Nanobody mutations against a Corynebacterium YlxR family protein

The target, a YlxR family protein from Corynebacterium: MTQSNAAHTPQRMCIASRRLFPASELLRVVVDPADASRIIADPAAVLPGRGAWIQPSLAHYELACKRRSFARALRVSASVDTQPVRTYIASLGEPNGSPHSQCEQRDDTEGRFEH

The starting nanobody, numbered sequentially along its chain: DVQLVESGGGLVQPGGSLRLSCAASGRTSSTHLMGWFRQAPGKEREFIGAIIIADGYTYYALSEKGRFTISRDNSKNTLYLQMNSLRPEDTAVYYCAAVRWSRELNRWFTYWGQGTLVTVSS

This is the structural model for those sequences.
């Protein structure tokens, strides 16, 4: 199996921008099957469970953190650890984004999400 | 391009062990994840486990049940799969895969080896 043609891949919504892209242009993220308190990157799109999709840039990561999109999309606490996703995205050689940014999800309850 | 060559497959008795190797060559510096898959006759390809190149984090499909271990030799660009306590249900062609992000094309590319056959039979 070789690389896929973008015209033959399903469309997914980026949780940061809310726009549709071919799945081959997005990063899938999931709750870590071994540790429900954190999310991890799933670039091969093979891990079980509910997934969310994000454009793999630090700018979109930061936007998703600001909008609490990870917790909402994955149906988990806003306190979930998103750092493994940030670390993975940074390893891709980011053109836009702050090298010192991290997702600060200091929501004291899950019922305070914006709508 | 990334080229992947699996080796180490063969015939093994139930309860035995094998170590598979996957040698990577070509544009390996841009590879972000490597992993192992398998496909038994008449079944869909099944994910086994993967390693994230940047930090060495490994993760496995839940069905693996702790019998398989993935490791990597950075100096040789070689991925390993140690398989223990093998059972007839593990009989399959085992594939290595590599996932690369292209900044130029803003997309993922997945590369596959040709596979190595593992047969578990008494």
């Amino acid at each position: 199996m070789t690389q896929s043609n973008a015209a033959h891949t399903p469309q997914r919504m980026c949780i940061a921008s809310r726009r549709l892209f071919p799945a081959s242009e997005l990063l899938r993220v999931v709750v870590d099957p071994a540790d429900a308190s954190r999310i991890i990157a799933d670039p091969a799109a093979v891990l079980p469970g509910r997934g969310a999709w994000i454009q793999p840039s630090l700018a979109h990561y930061e936007l998703a953190c600001k909008r609490r999109s990870f917790a909402r999309a994955l149906r988990v606490s806003a306190s979930v650890d998103t750092q493994p996703v940030r670390t993975y995205i940074a390893s891709l050689g980011e053109p836009n984004g702050s090298p010192h940014s991290q997702c600060e999800q200091r929501d004291d309850t899950e019922g305070r999400f914006e709508h | 391009d990334v080229q992947l060559v699996e080796s180490g497959g063969g015939l093994v008795q139930p309860g035995g062990s094998l170590r598979l190797s996957c040698a990577a060559s070509g544009r390996t510096s841009s590879t972000h994840l490597m992993g192992w898959f398998r496909q038994a006759p008449g079944k869909e390809r099944e994910f086994i486990g993967a390693i994230i190149i940047a930090d060495g984090y490994t993760y496995y499909a839940l069905s693996e049940k702790g019998r398989f271990t993935i490791s990597r030799d950075n100096s040789k660009n070689t991925l390993y799969l140690q398989m223990n306590s093998l059972r007839p249900e593990d009989t399959a062609v085992y594939y290595c895969a590599a996932v690369r992000w292209s900044r130029e094309l803003n997309r993922w590319f997945t590369y596959w080896g040709q596979g190595t056959l593992v047969t578990v039979s008494s």

Nothing here is measured in an assay: all structures and effects on binding are a model's predictions.

Problem: The mutation W108I replaces a large aromatic side chain in the binder's CDR3 with a smaller, branched one. How does the mutant compare with the starting design?

Solution: Computed binding is about the same, and the starting design remains the current lead. W108 rests against target S24, L27, P43, Y88 and L92 and hydrogen bonds to the backbone of L26. I108 gives these up, keeping only a backbone-to-backbone hydrogen bond with S24. New contacts elsewhere may compensate: binder H32 hydrogen bonds to the backbone of target S91, while binder D55 and Y59 meet target T87 and I40, respectively.

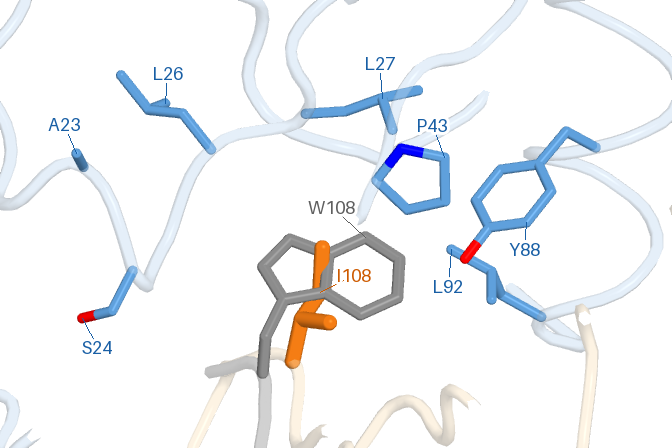
W108I, with the old side chain in gray, the new one in orange, and target residues including S24, L27, P43, Y88 and L92 in blue. Each close-up shows one of several predicted models, with close polar atoms joined by dashes; some don't hold up in repeat predictions, and the text doesn't count them.

Problem: What happens when H32Y puts a tyrosine in place of a histidine in the binder's CDR1?

Solution: The mutant comes out behind in the prediction and is set aside. H32 lies against target L92, but with tyrosine there the model cannot place the binder reliably. The longer side chain may not fit the space that histidine occupies.

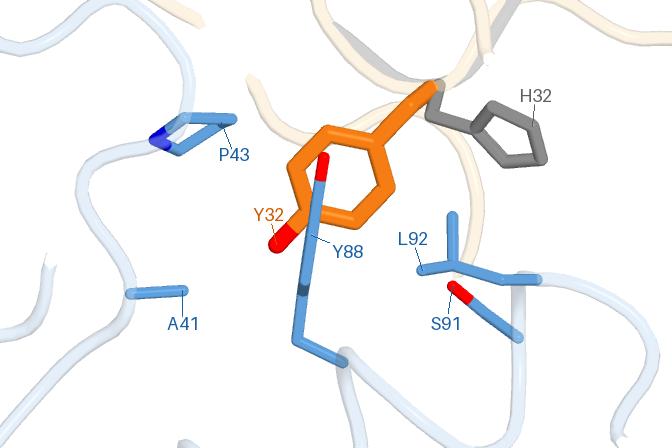
H32Y, laid onto the earlier design's pose, with target P43, Y88, S91 and L92.

Problem: In CDR3, W101L trades tryptophan for leucine, which is also hydrophobic but smaller. How does the binder fare?

Solution: It is predicted to bind more weakly, so W101 stays. The tryptophan spans target E25, P56 and L92, whereas the mutant has no dependable docked position. A broad, flat ring probably covers this patch in a way that leucine cannot.

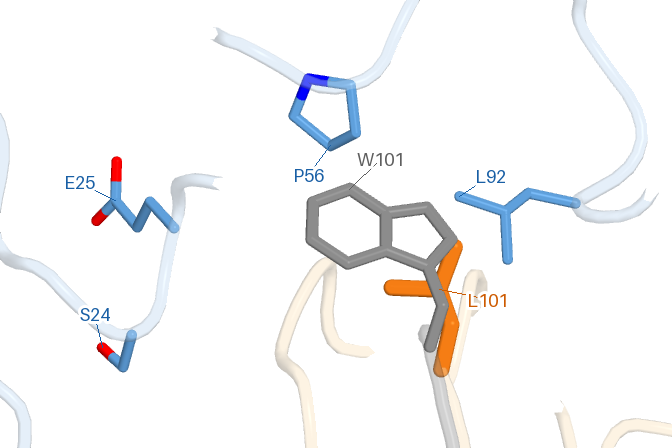
W101L, superimposed on the earlier design's pose, with target S24, E25, P56 and L92.

Problem: R107K exchanges one positively charged side chain for another in CDR3. What is the effect?

Solution: The prediction is essentially unchanged, and the current lead stands. R107 only grazes target S24 and E25, and K107 grazes S24 alone, while binder Y59 gains contact with target I40. A conservative change at the fringe of the interface seems to disturb little.

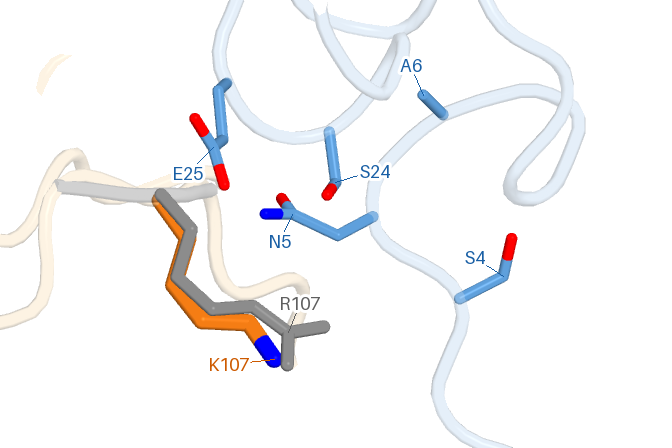
R107K beside target S4, N5, A6, S24 and E25.

Problem: H32F gives CDR1 an aromatic ring with no polar atoms. Where does this mutant stand against the current lead?

Solution: Computed binding goes down, and histidine is kept. Where H32 touches target L92, the F32 mutant yields no trustworthy arrangement of the complex. Since tyrosine and phenylalanine both fall behind, the tyrosine hydroxyl is unlikely to be the cause. Histidine's smaller size or its ring nitrogens may be what suits the site.

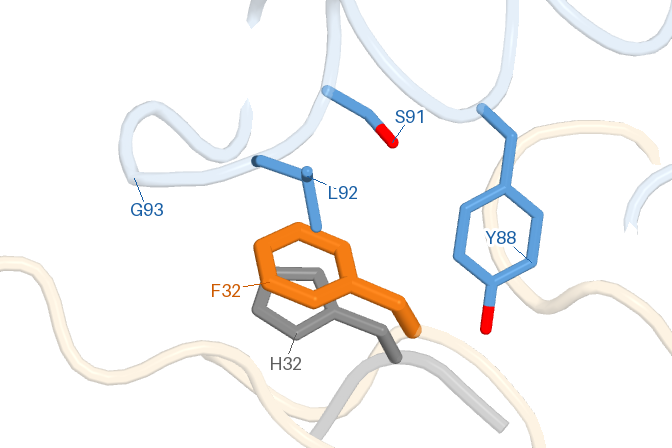
H32F with target Y88, S91, L92 and G93.

Problem: V99I lengthens a branched side chain in CDR3 by one carbon. What does the model predict?

Solution: The modelled interface improves, and this mutant becomes the current lead. V99 has no consistent contact with the target, but I99 reaches target A44. The added carbon plausibly closes a small gap, bringing nonpolar surface against the alanine's methyl group.

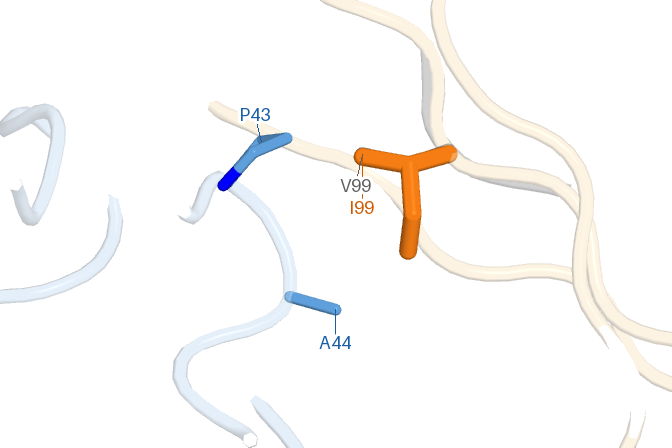
V99I next to target P43 and A44.

Problem: With I99 in place, R107Y swaps a charged CDR3 side chain for a neutral aromatic one. How does the mutant compare?

Solution: It comes out behind in the prediction and is dropped. In the current lead, R107 brushes target N5, A6, S24 and E25; with Y107, the binder's placement becomes uncertain. Such light contacts do not explain the loss. Because lysine is tolerated, positive charge or flexibility may matter here.

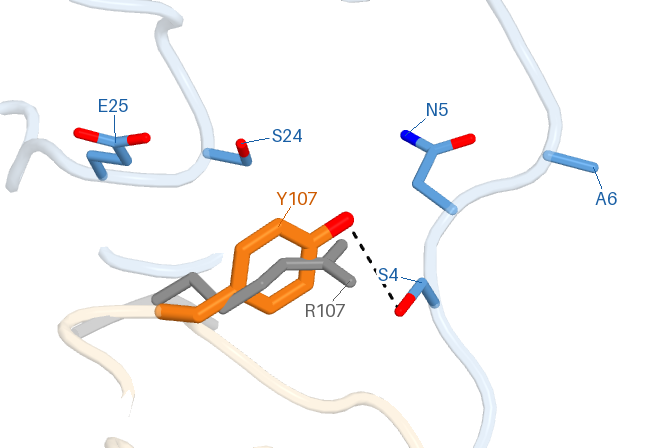
R107Y with target S4, N5, A6, S24 and E25.

Problem: L33T replaces a CDR1 leucine with the shorter, hydroxyl-bearing threonine. What follows?

Solution: Computed binding goes up sharply, and the current lead now carries L33T as well as V99I. Like leucine, T33 sits against target P43, but it also hydrogen bonds to target Y88. Threonine appears well matched to this spot, offering a methyl group for the proline ring and a hydroxyl for the tyrosine. Other gains may contribute: binder Y59 meets target I40, binder I99 reaches target P43, and binder N106 hydrogen bonds to target E25.

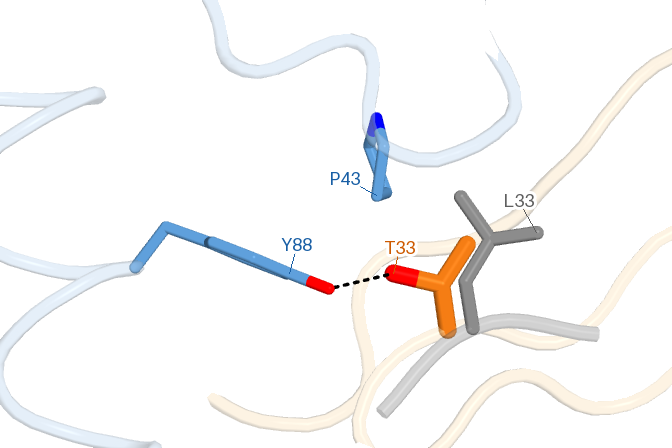
L33T beside target P43 and Y88.

Problem: How does the current lead respond to W101I, which puts a side chain that branches close to the backbone into CDR3?

Solution: The mutant is predicted to bind far more weakly and is not kept. W101 covers target E25, P56 and L92, and without it the model again finds no convincing way to dock the binder. Taken with W101L, this suggests that hydrophobicity alone is not enough and that the size or shape of the indole ring matters.

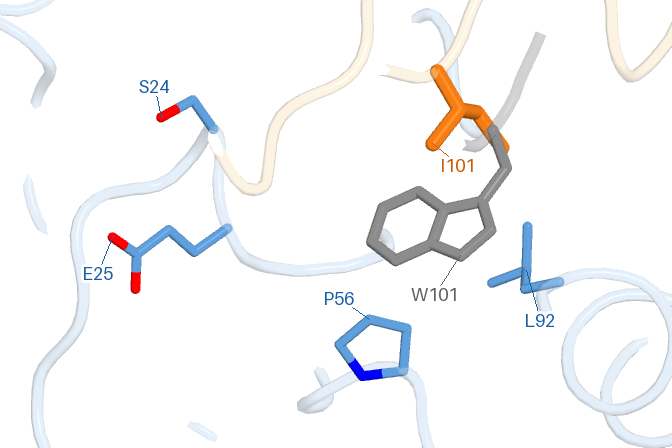
W101I with target S24, E25, P56 and L92.

Problem: D55S removes a negative charge from CDR2 and shortens the side chain. What is the outcome?

Solution: The modelled interface deteriorates, so D55 remains. Aspartate makes glancing contact with target T87, while serine has no lasting contact at all. The hydrogen bond from binder N106 to target E25 also disappears. These modest changes do not clearly account for the result.

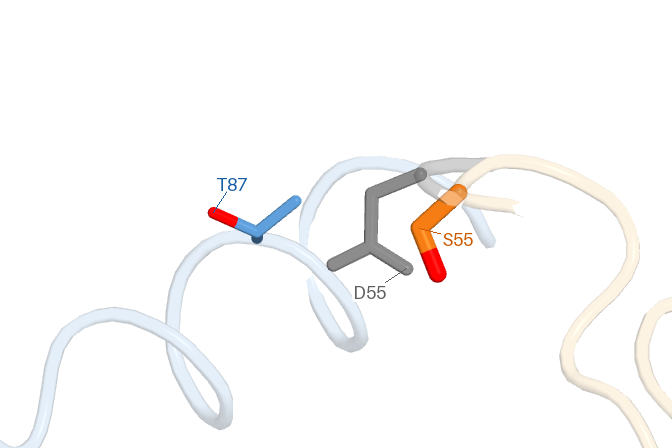
D55S near target T87.

Problem: T110D introduces a negative charge toward the end of CDR3. How does this mutant do?

Solution: Computed binding goes down, and T110 is retained. The threonine makes no regular contact with the target, whereas D110 skims target Q3 and S4 and the binder shifts position. The new charge may alter how the loop sits, which would let a residue outside the interface affect the fit.

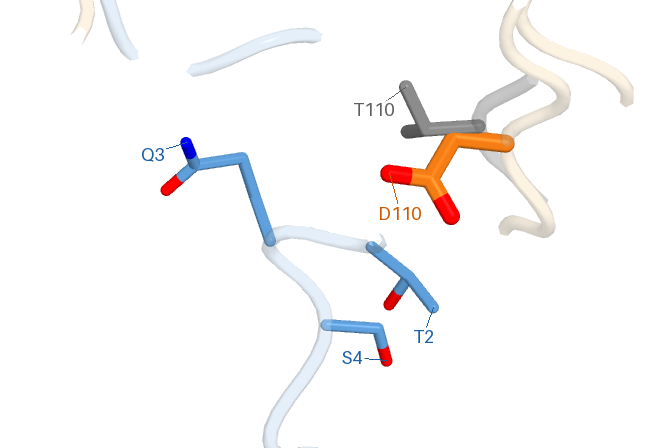
T110D with target T2, Q3 and S4.

Problem: R103S cuts a long, positively charged CDR3 side chain down to a small polar one. What does that do to the prediction?

Solution: The two designs come out about level, and the current lead is unchanged. R103 forms a salt bridge with target E94, hydrogen bonds to the backbone of target P56 and leans on target P95. S103 holds none of these. They may be worth little overall, since charged groups also interact well with water and pinning down a flexible arginine has a cost.

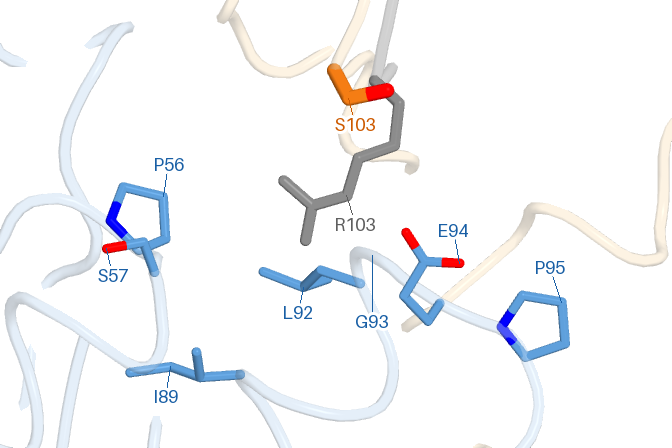
R103S among target residues including P56, G93, E94 and P95.

Problem: T33F places a large nonpolar ring at position 33 in CDR1. How does it compare with threonine?

Solution: The modelled interface deteriorates severely, and T33 stays. F33 still touches target P43 and adds A44, but the hydrogen bond to target Y88 is gone. The binder also moves, its I99 losing target P43 and its N106 losing the bond to target E25. With leucine and phenylalanine both well behind threonine, the site seems to favor a small side chain that can hydrogen bond.

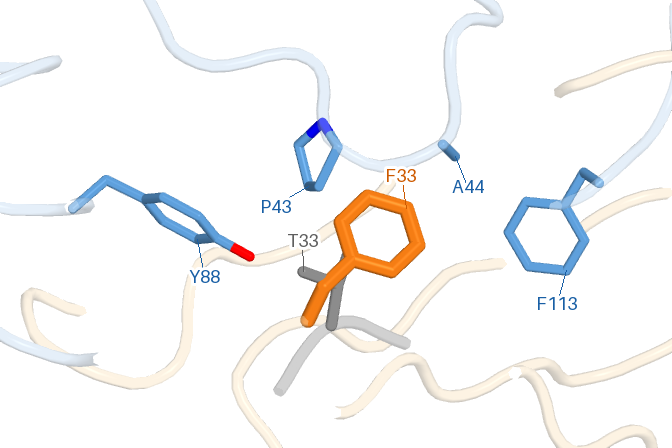
T33F with target P43, A44, Y88 and F113.

Problem: In CDR2, Y59W exchanges tyrosine for the larger aromatic tryptophan. What is the result?

Solution: This mutant falls far behind in the prediction and is discarded. Either ring lies against target I40 and L47. Elsewhere, binder R107 gains a hydrogen bond to target S4, and binder N106 loses its bond to target E25. The contacts do not explain so large a drop, though the wider ring may fit less comfortably.

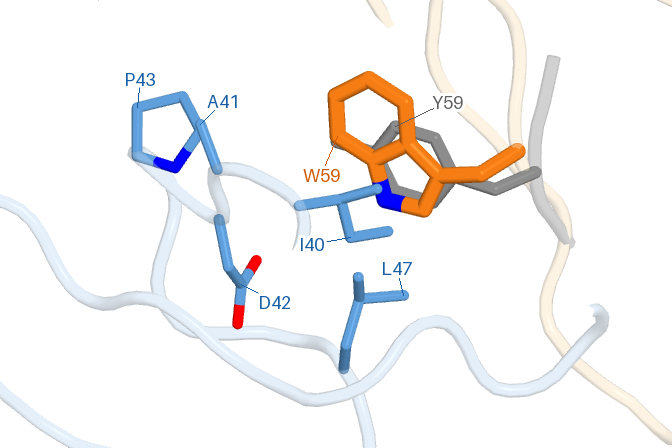
Y59W beside target I40, A41, D42, P43 and L47.

Problem: Y59F keeps the ring of the same CDR2 tyrosine and removes only its hydroxyl. How does the binder fare?

Solution: It is predicted to bind more weakly, so Y59 is kept. Tyrosine contacts target I40 and L47, but phenylalanine retains only L47. The hydroxyl may extend the ring's reach or help orient it. Alongside Y59W, this points to a preference for tyrosine's particular shape.

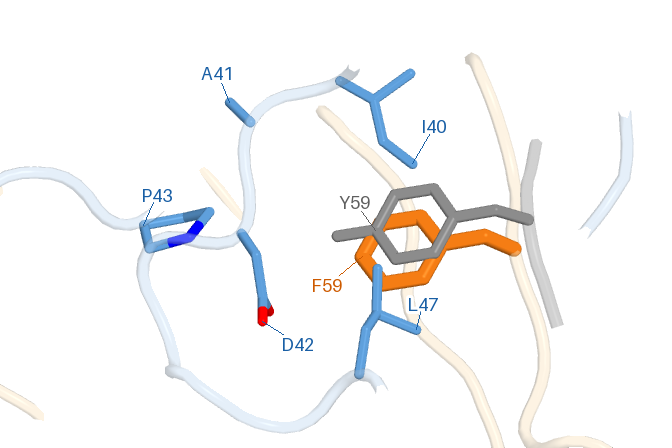
Y59F with target I40, A41, D42, P43 and L47.

Problem: What comes of N106F, which replaces a polar amide in CDR3 with a hydrophobic ring?

Solution: Computed binding holds roughly steady, and the mutation is not carried forward. N106 hydrogen bonds to target E25, whereas F106 only brushes S24 and E25. That bond therefore looks dispensable, which makes its loss an unlikely explanation for the results of D55S, T33F and Y59W.

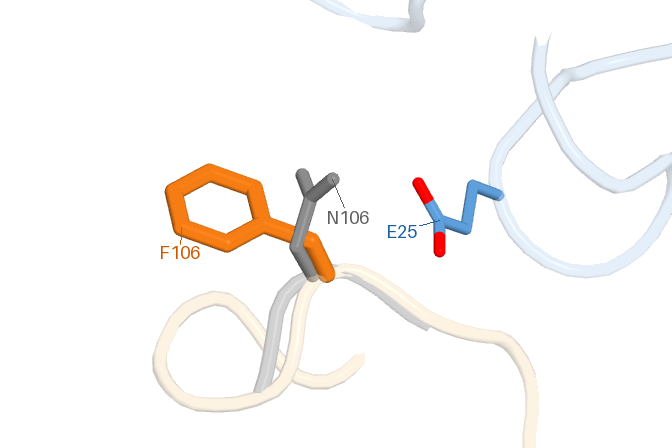
N106F near target E25.

Problem: A54V turns a CDR2 alanine into the bulkier, branched valine. Where does this mutant land?

Solution: It is predicted to bind more tightly and becomes the current lead, adding A54V to L33T and V99I. A54 scarcely reaches target S91, while V54 settles against both T87 and S91. Valine probably fills spare room along this target helix, where even polar residues offer carbon atoms to pack against. The gain comes despite the loss of the hydrogen bond between binder N106 and target E25.

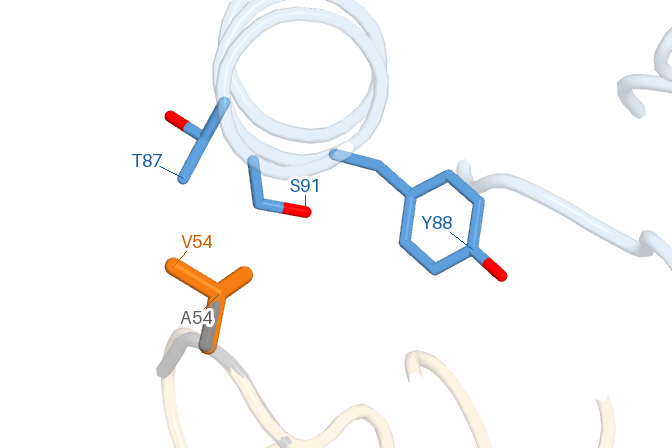
A54V with target T87, Y88 and S91.

Problem: N106G removes a CDR3 side chain and gives the backbone more freedom. What is the effect?

Solution: The modelled interface is about as good as before, and the current lead stands. N106 now makes only light contact with target S24 and E25, and G106 does the same. Since both phenylalanine and glycine are tolerated, this side chain appears to contribute little.

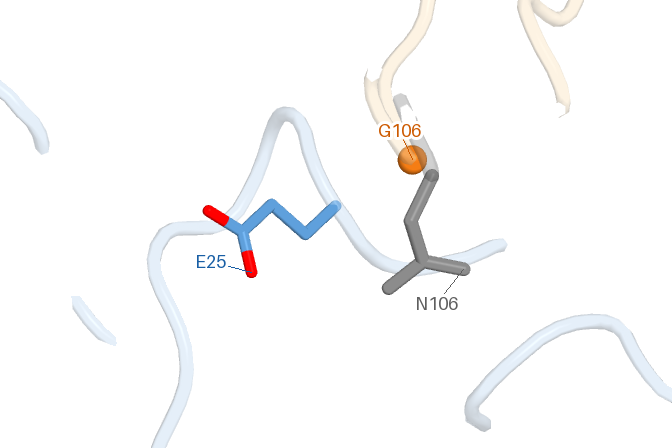
N106G beside target E25.

Problem: Y57G replaces a CDR2 tyrosine with glycine. How does the mutant compare with the current lead?

Solution: Computed binding goes down, so Y57 is retained. The tyrosine hydrogen bonds to target D32 and R38 and rests against them and I40, while glycine keeps no stable contact. Binder F47 picks up target L47, evidently without making up the difference. Tyrosine likely suits this mixed patch by pairing a polar hydroxyl with a nonpolar ring, and glycine may also loosen the loop.

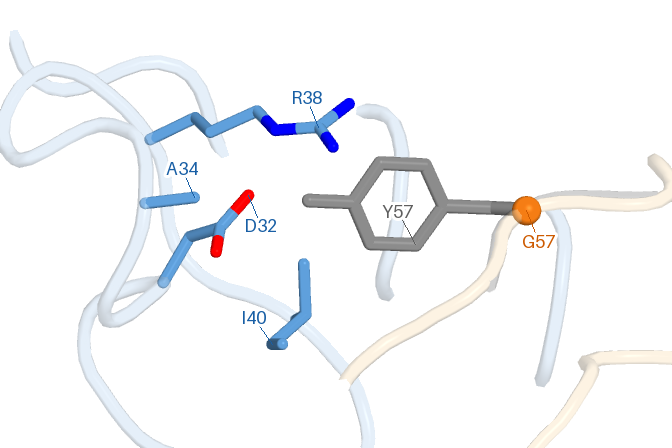
Y57G with target D32, A34, R38 and I40.

The best design overall carries L33T, A54V and V99I. It comes out far ahead of the starting nanobody in the prediction, and its interface is modelled with confidence.

Its sequence: DVQLVESGGGLVQPGGSLRLSCAASGRTSSTHTMGWFRQAPGKEREFIGAIIIVDGYTYYALSEKGRFTISRDNSKNTLYLQMNSLRPEDTAVYYCAAIRWSRELNRWFTYWGQGTLVTVSS

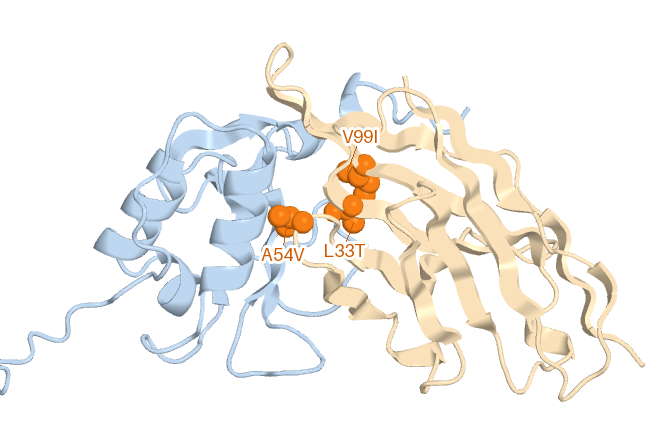
The whole final complex, with the target in pale blue, the binder in pale orange and the side chains that differ from the start as orange spheres.

Against this target, the predictions favor a binder that fits closely around target P43 and along the helix bearing T87, Y88, S91 and L92. The largest gain comes from a small hydroxyl-bearing residue, threonine, at binder position 33, which touches target P43 and hydrogen bonds to Y88. Modestly enlarged, branched hydrophobic side chains also help: binder I99 against target P43 and A44, and binder V54 against target T87 and S91.

The predictions also favor keeping the binder's existing rings at several positions: W101 over target E25, P56 and L92, H32 against target Y88 and L92, Y57 at target D32, R38 and I40, and Y59 on target I40 and L47. The binder's framework residues F37 and F47 contact target V46 but are untested. Binder W108 and R103 look important from their contacts, yet isoleucine and serine, respectively, replace them with little predicted change. Binder position 106 accepts very different residues, and position 107 accepts either arginine or lysine.

The binder changes that the predictions disfavor are larger rings at 32, bulky nonpolar residues at 33, leucine or isoleucine at 101, other aromatics at 59 and glycine at 57. D55S, R107Y and T110D also lower computed binding, so even where the binder hardly meets the target, mutations that alter charge call for caution.